# Side-chain swaps in a minibinder against RimM

The target is ribosome maturation factor RimM.

Target sequence: MQAASRVVRKEITPVVLGRIAGIFGVKGWVKVFSYTEPREAILDYENWLLKRGDAWQEITVEEGKRHGSSVIAKLANVGDRDAAAELVDFDIVVPREELPDTEEREYYWTDLEGLQVVHRNGRSLGRVAYVMATGANDVLVVEGDRECLIPFVMDRFILDVDLARGVISVDWEWD

Starting minibinder: RKFFERFLYVKIVDFLVEKEGYEKYNLDDEQVEKIKELLREFMKKRGLEVDEEVLEEVMELYPAR

Backbone model:
């Protein structure tokens, strides 16, 4: 049981920019909830990786624009309402290499994977599976009895990172 | 700032919608208000202030259209 986990894409860290949240019209356009600021900046990326669970697919953005508080996009080879509907709930991801590098992020990515995560009350939440970039603050994806997403905000939700002991202390949990 | 909040609120709302057994992207008005209340409670328990503008924006995702 071991070799597959070592093939994890260490040099390709996903950055979630938004989500396909609905369909728009009958010609295959989709509604996009963009996390970016401004929201239409998500359209500056010509290609998106769409992710839902373990499923990934690459798709080309042909056209898009701001529409009210949301964004609509026309995606290649998505020509009707049914095709667009199949893409609803996919996260929109790009490789981190398409964002400006920040030296501060790179150092704690390599140090944080595999560390044990313990709540300040002593309860283990699991271990860091990977770090998900969000363009502003990163999120620890922690795997234990259930998945837990922990905002990596020092002195607020992350109380201590003890690399020598391999433990991250946090004040955050899902209910 | 708002990027992070949008992402975080979407993930929290996804969790709450699933926990309540609601159909994602097909919430009625009462379910939307219930989820807002639950998110506010989630944030309060963790000592976080709620950005109501971000919450209103995020909750536009979930009703049927």
């Amino acid at each position: 049981m071991q070799a597959a986990s070592r093939v994890v894409r260490k040099e390709i860290t996903p950055v979630v920019l938004g989500r396909i949240a609905g369909i728009f019209g009958v010609k295959g356009w989709v509604k996009v909830f963009s996390y970016t600021e401004p929201r239409e900046a998500i359209l500056d990326y010509e290609n998106w990786l769409l992710k839902r669970g373990d499923a990934w697919q690459e798709i080309t953005v042909e056209e898009g624009k701001r529409h009210g508080s949301s964004v609509i996009a026309k995606l290649a080879n998505v020509g009707d309402r049914d095709a667009a509907a199949e893409l609803v709930d996919f996260d929109i991801v790009v490789p981190r290499e398409e964002l400006p590098d920040t030296e501060e992020r790179e150092y704690y990515w390599t140090d944080l994977e595999g560390l044990q995560v313990v709540h300040r009350n002593g309860r283990s939440l699991g271990r860091v599976a990977y770090v998900m970039a969000t363009g502003a603050n990163d999120v620890l994806v922690v795997e234990g009895d259930r998945e837990c997403l922990i905002p990596f905000v020092m002195d607020r939700f992350i109380l201590d990172v003890d690399l020598a002991r391999g433990v991250i202390s946090v004040d955050w949990e899902w209910d | 700032r708002k990027f992070f909040e949008r992402f975080l609120y979407v993930k929290i709302v996804d969790f709450l919608v699933e926990k309540e057994g609601y159909e994602k992207y097909n919430l009625d008005d009462e379910q939307v208000e219930k989820i807002k209340e639950l998110l506010r409670e989630f944030m309060k328990k963790r000592g976080l202030e709620v950005d109501e503008e971000v919450l209103e924006e995020v909750m536009e995702l979930y009703p049927a259209r």

Every structure and outcome here is a computer prediction, not a measurement.

## F3L

Phe3, in the binder's first helix, rests against the target's Leu17, Tyr35, Thr36 and Thr134. With leucine there, the mutant scores level with the start, which remains the working design. Leu3 loses Leu17 but keeps the rest, while binder Phe4 and Phe7 pick up target Thr134 and Leu149, respectively. The aromatic ring seems dispensable.

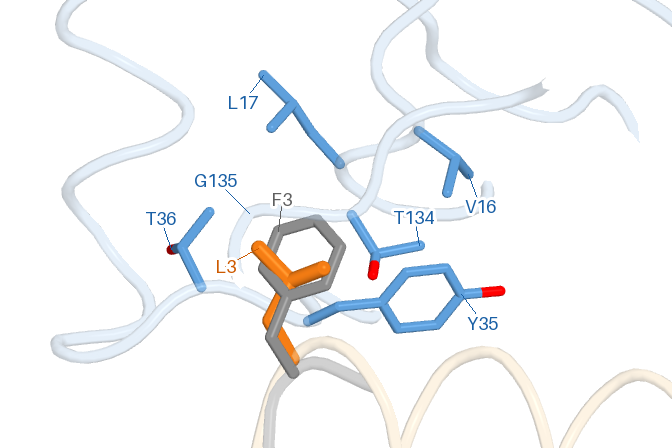
F3L near target Leu17, Tyr35 and Thr134, with the old side chain gray, the new one orange and target residues blue. Here and below, any dashes link polar atoms that lie close in one sampled model; only those that persist from model to model count as bonds in the text.

## F3Y

This swap adds a hydroxyl to the same ring, beside RimM's Leu17 and Tyr35. The ranking hardly moves, and phenylalanine stays. Tyr3 keeps the old packing, reaches target Gly135 and hydrogen bonds to the backbone of Val16. That bond may only repay the cost of taking the hydroxyl out of water.

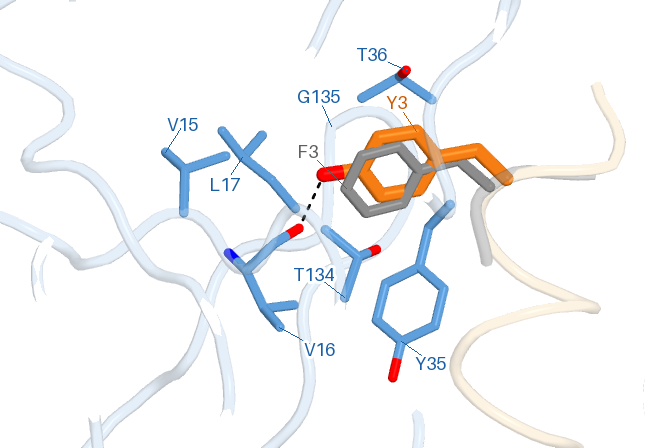
F3Y beside target Val16, Leu17, Tyr35 and Gly135.

## R6D, F7W, L48W and V58L

Binder Arg6 hydrogen bonds to the target backbone at Tyr35 and Thr36 and pairs with Glu37, while Phe7 sits among RimM's Val16, Tyr35, Met132, Thr134 and Val139. Leu48, in a binder loop, touches target Phe157 and Trp172, and Val58, in helix 3, meets target Phe33.

Swapping all four is predicted to weaken binding, and none is kept. The mutant cannot be placed reliably, so its contacts are unknown. Aspartate might repel Glu37 and tryptophan might crowd the Phe7 site, but no single swap can be blamed.

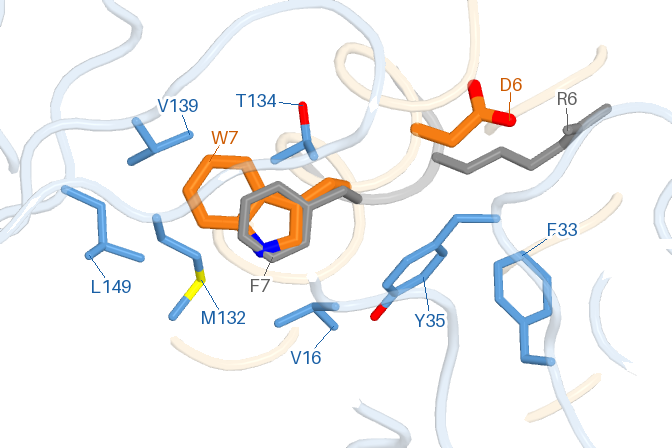
R6D and F7W laid onto the earlier design's pose, near target Phe33, Tyr35 and Val139.

## K19G

Lys19 in helix 1 only grazes the target's terminal Asp175. Removing its side chain makes no appreciable difference in silico, and the lysine is retained. Gly19 has no lasting contact with RimM, which suggests there was little to lose.

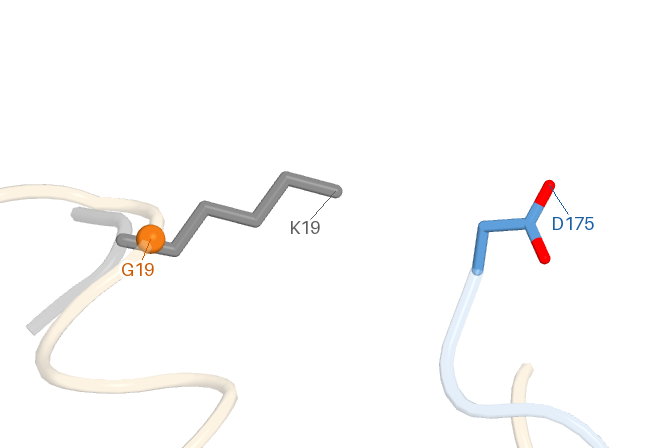
K19G next to target Asp175.

## V10M

Val10, in helix 1, lies against RimM's Phe33 and Tyr35. The longer methionine ranks about the same and is not adopted. It keeps both aromatic partners and stretches to target Arg19, so valine probably already covers the useful hydrophobic surface.

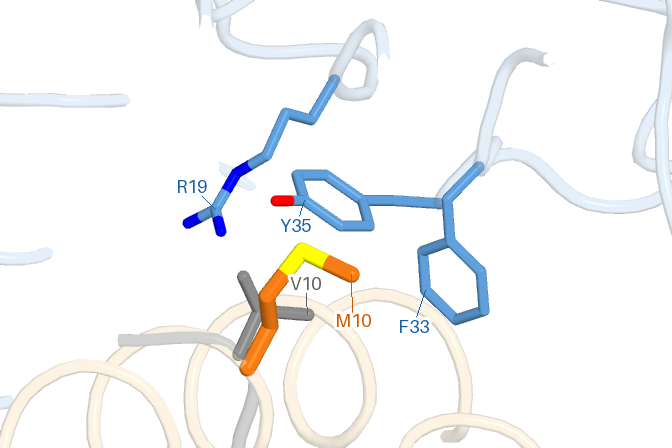
V10M with target Arg19, Phe33 and Tyr35.

## F3E

Glutamate now replaces the Phe3 ring that leans on target Leu17, Tyr35, Thr36 and Thr134. This mutant scores above the start and becomes the working design. Glu3 gives up Leu17 and Thr134, stays against Tyr35 and Thr36, and hydrogen bonds to the backbone of RimM's Glu37. Since leucine and tyrosine change little, a flexible polar group that can engage this loop's backbone may be more useful than hydrophobic bulk.

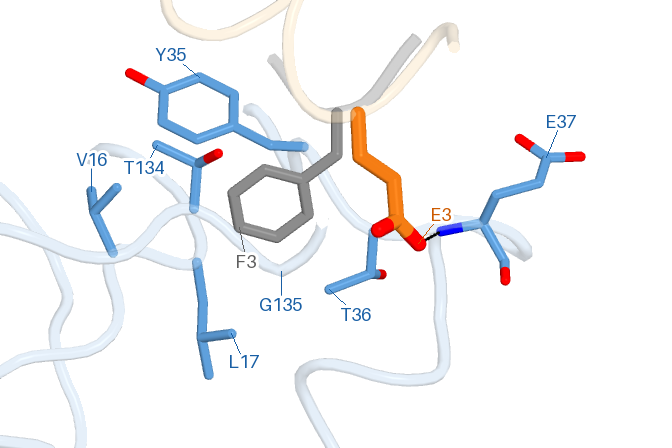
F3E alongside target Tyr35, Thr36 and Glu37.

## F4Y

Binder Phe4, which covers target Thr134, Asn137 and Pro151, becomes tyrosine. Predicted binding is essentially unchanged, so Phe4 stays. Tyr4 holds on to Asn137 and Pro151, loses Thr134 and makes no hydrogen bond to RimM. The ring presumably does the work in both versions.

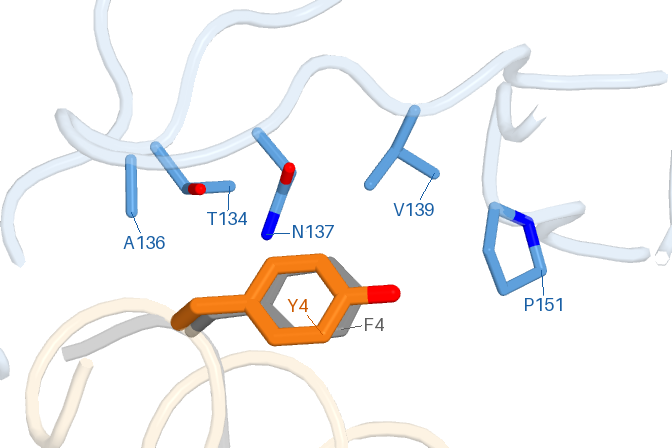
F4Y among target Thr134, Asn137 and Pro151.

## F15A

Further along helix 1, Phe15 lies against RimM's Trp174 and Asp175. Cut back to alanine, it yields a mutant on a par with the working design, which stands. Ala15 makes no persistent target contact. The ring's packing seems to be worth little, perhaps because the very end of the target chain is mobile.

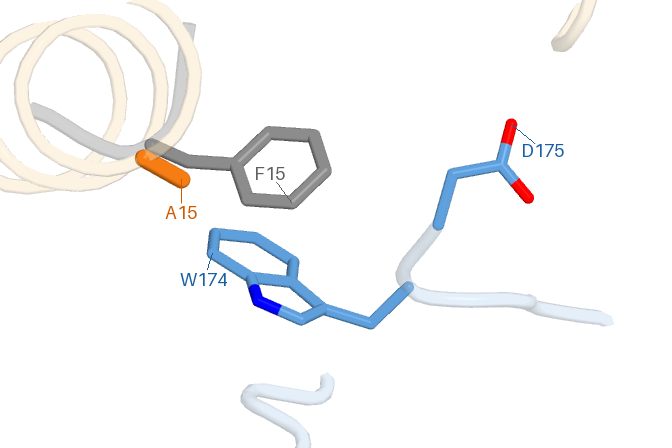
F15A by target Trp174 and Asp175.

## F42A

Phe42 in helix 2, here just brushing target Trp172 and Glu173, is also trimmed to alanine. The mutant ranks neither higher nor lower and is set aside. Ala42 touches RimM's Trp174, hinting that the target's tail can settle against a smaller side chain.

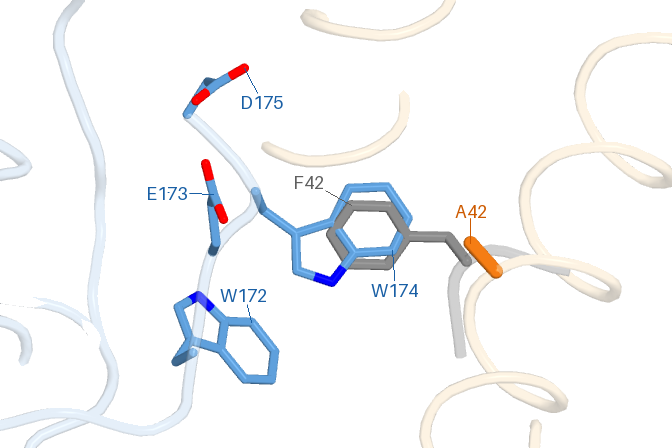
F42A facing target Trp172, Glu173 and Trp174.

## R6F, F7I, K24D and E57M

Binder Arg6 grips the target loop from Tyr35 to Glu37, and Phe7 fills the hydrophobic site by RimM's Val16, Val139 and Leu149. Lys24, in the loop after helix 1, forms a salt bridge with target Asp89, and Glu57 in helix 3 rests on target Phe33.

With all four swapped, the mutant scores far below the working design and is dropped. No trustworthy binding geometry emerges. Phenylalanine cannot make arginine's polar bonds, isoleucine is shaped unlike a flat ring, and Asp24 would face another acid, but their shares in the loss cannot be separated.

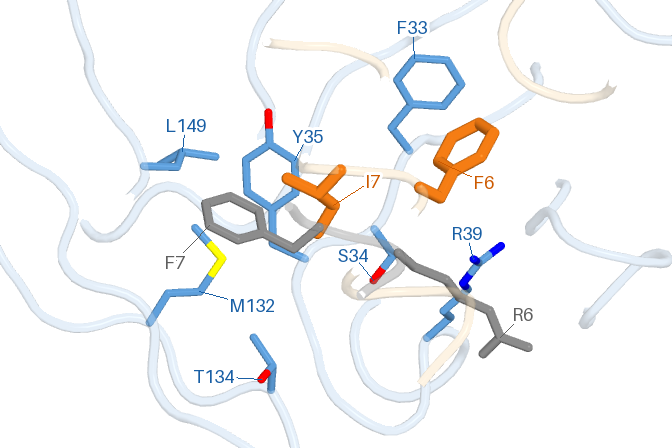
F7I and R6F near target Phe33, Tyr35, Met132 and Leu149.

## E57V

Glu57, the helix 3 neighbour of RimM's Phe33, changes on its own to valine. The mutant underperforms in silico, so glutamate stays. Its position on the target is too uncertain to read contacts from. Branched valine is a poorer helix former, and it could not form the salt bridge to target Arg39 seen in the starting design. Either might matter.

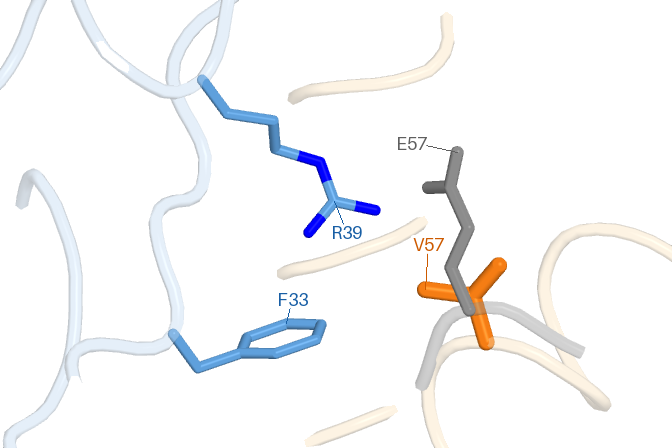
E57V with target Phe33 and Arg39.

## R1S

At the binder's N terminus, Arg1 leans on target Ala136. Swapping it for serine is predicted to strengthen binding greatly, and the mutant takes over as the working design. Ser1 only skims RimM's Ala136 and Asn137, while distant binder Tyr25 gains a hydrogen bond to target Arg19. The local contacts do not explain so large a gain. Serine is good at capping the start of a helix, where positive charge is unfavorable, so it may steady helix 1.

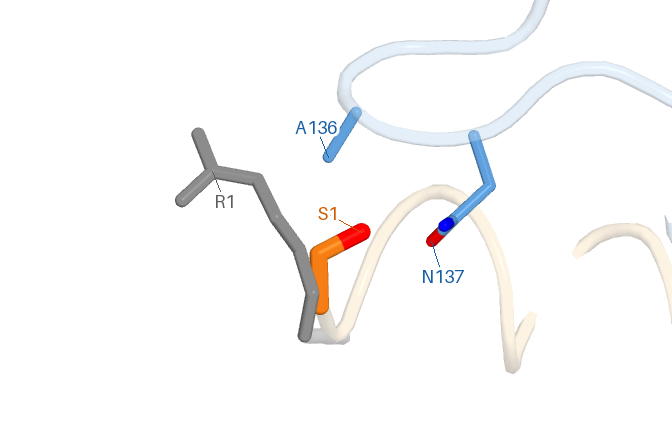
R1S beside target Ala136 and Asn137.

## E3Q, F15M, R46N and L61I

Binder Glu3 lies along target Tyr35 to Glu37, and Phe15 touches RimM's Arg146, Trp174 and Asp175. Arg46 in helix 2 contacts target Trp172, bonds to the Glu173 backbone and pairs with Asp175. Leu61 in helix 3 covers target Ala21 and Phe33.

The combination ranks higher, and all four swaps enter the working design. Gln3 trades the backbone bond at target Glu37 for one at Val16 and reaches Thr134. Met15 keeps only Trp174, Asn46 retains arginine's contacts except the salt bridge, and Ile61 packs as leucine did. Elsewhere, binder Arg6, Lys11 and Lys45 gain target Phe33, Trp174 and Glu173, respectively, while Phe7 loses target Met132. The benefit may come from several small adjustments, and no one swap can claim it.

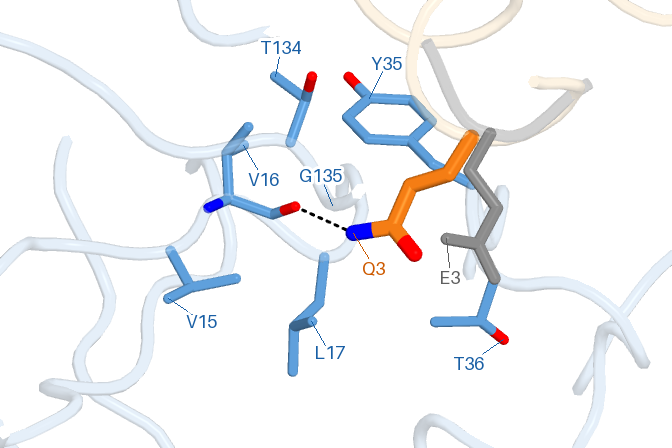
E3Q near target Val16, Tyr35, Thr36 and Thr134.

## F4H, V10M, K19R and Y25H

Binder Phe4 now sits against target Thr134, Asn137, Val139 and Pro151. Val10 meets RimM's Phe33 and Tyr35, and Lys19 bonds to the backbone of its Asp175. Tyr25, in the binder's first connecting loop, covers target Ala21, Val88 and Asp89 and hydrogen bonds to Arg19 and Asp89.

Together these swaps rank far lower and are discarded. His4 bonds to Thr134 and the Asn137 backbone but leaves Val139 and Pro151, and His25 keeps only the Asp89 bond. Met10 again reaches target Arg19, the binder's new Arg19 bonds as lysine did, and binder Leu8 and Lys11 lose the target's tail tryptophans. Since V10M alone was neutral earlier, the hydrophobic packing lost with the histidines is a likely cause, though neither is tested separately.

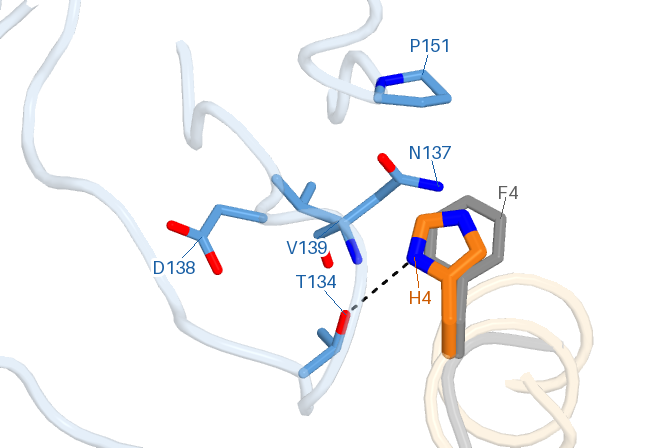
F4H among target Thr134, Asn137, Val139 and Pro151.

## I12E

Ile12 in helix 1 presses against RimM's Trp174 and here becomes glutamate. Predicted binding weakens, and isoleucine is retained. Glu12 makes only glancing contact with target Trp172 and Trp174. Binder Gln3, Phe7 and Lys11 lose their links to target Val16, Leu149 and Trp174, respectively, although contacts appear with target Met132 and Asp175. A carboxylate is probably a poor partner for a tail that is both aromatic and acidic.

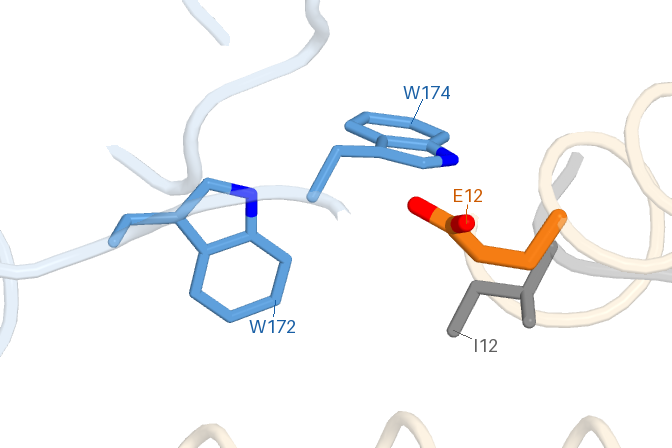
I12E facing target Trp172 and Trp174.

## F42Y

In the working design, Phe42 nestles against target Trp172, Glu173 and Trp174. Adding a hydroxyl gives a mutant that scores below it and is not kept. Tyr42 hydrogen bonds to the Glu173 backbone but loses Trp174. Alanine was tolerated in an earlier background and did touch Trp174, so the hydroxyl may be holding the tail in a less favorable position.

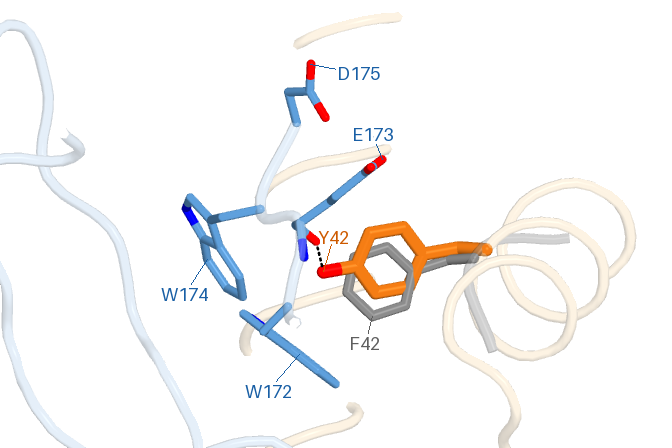
F42Y with target Trp172, Glu173 and Trp174.

## K45Y

Lys45 in helix 2 lies along RimM's Glu173 and forms a salt bridge with Asp175. Tyrosine in its place leaves the ranking much as it was, and the working design stands. Tyr45 keeps the Glu173 contact without the ion pair, which may be too exposed to water to contribute much.

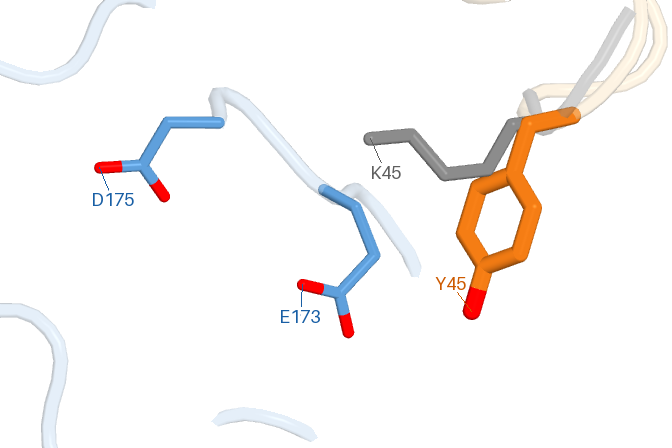
K45Y by target Glu173 and Asp175.

## L8I

Leu8, in helix 1 against target Trp172, is swapped for its isomer isoleucine. The two score alike, and leucine stays. Ile8 loses Trp172 and only brushes RimM's Trp174, so the exact fit here appears to matter little.

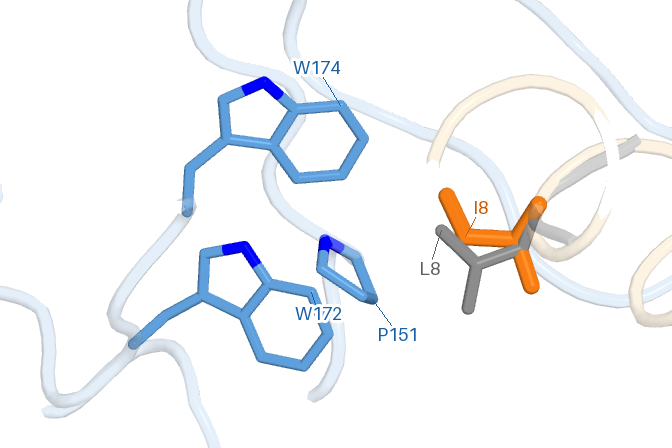
L8I near target Pro151, Trp172 and Trp174.

## K45Q

Neutral glutamine replaces binder Lys45, the partner of target Glu173 and Asp175. No real change in binding is predicted, and the swap is not carried forward. Gln45 still touches Glu173, while the salt bridge goes and binder Lys11 slips off target Trp174. As with tyrosine, the positive charge seems optional.

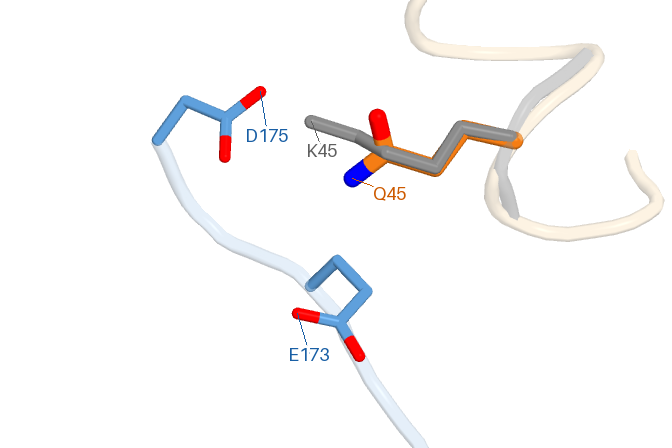
K45Q beside target Glu173 and Asp175.

## The design with R1S, F3Q, F15M, R46N and L61I

The best design overall carries these five swaps, with position 3 reaching glutamine by way of glutamate. It ranks far above the start, and its interface is predicted with confidence.

Final sequence: SKQFERFLYVKIVDMLVEKEGYEKYNLDDEQVEKIKELLREFMKKNGLEVDEEVLEEVMEIYPAR

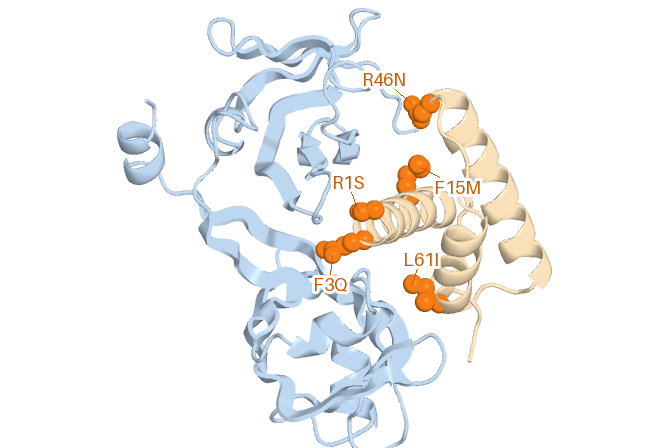
The whole final complex, with the target pale blue, the binder pale orange and side chains that differ from the start as orange spheres.

## What RimM wants from a binder

The predictions favor a first helix that lays hydrophobic side chains on RimM: Phe4 by target Val139 and Pro151, Phe7 by target Val16, Tyr35 and Leu149, and valine or methionine at position 10 by target Phe33. Polar anchors surround them. Binder Arg6 holds the target's Tyr35 to Glu37 loop, Lys11 and Asp14 pair with target Asp91 and Arg19, and Lys24 and Tyr25 meet target Asp89. Support for Arg6, Phe7, Lys24 and Tyr25 comes from contacts and combined swaps, and for Lys11 and Asp14 from contacts alone.

Single swaps favor serine over arginine at binder position 1, hydrophobic Ile12 against target Trp174, and Glu57 near target Phe33 and Arg39. At position 3, the higher-ranking designs carry glutamate or glutamine bonded to the target backbone. Binder positions 8, 15, 19 and 45 tolerate the single swaps tried.

The predictions disfavor an acid at position 12, tyrosine at 42, valine at 57, and the combinations that replace Arg6 and Phe7 or put histidines at 4 and 25. An added hydrogen bond does not by itself improve predicted binding, particularly when hydrophobic packing is lost along the way.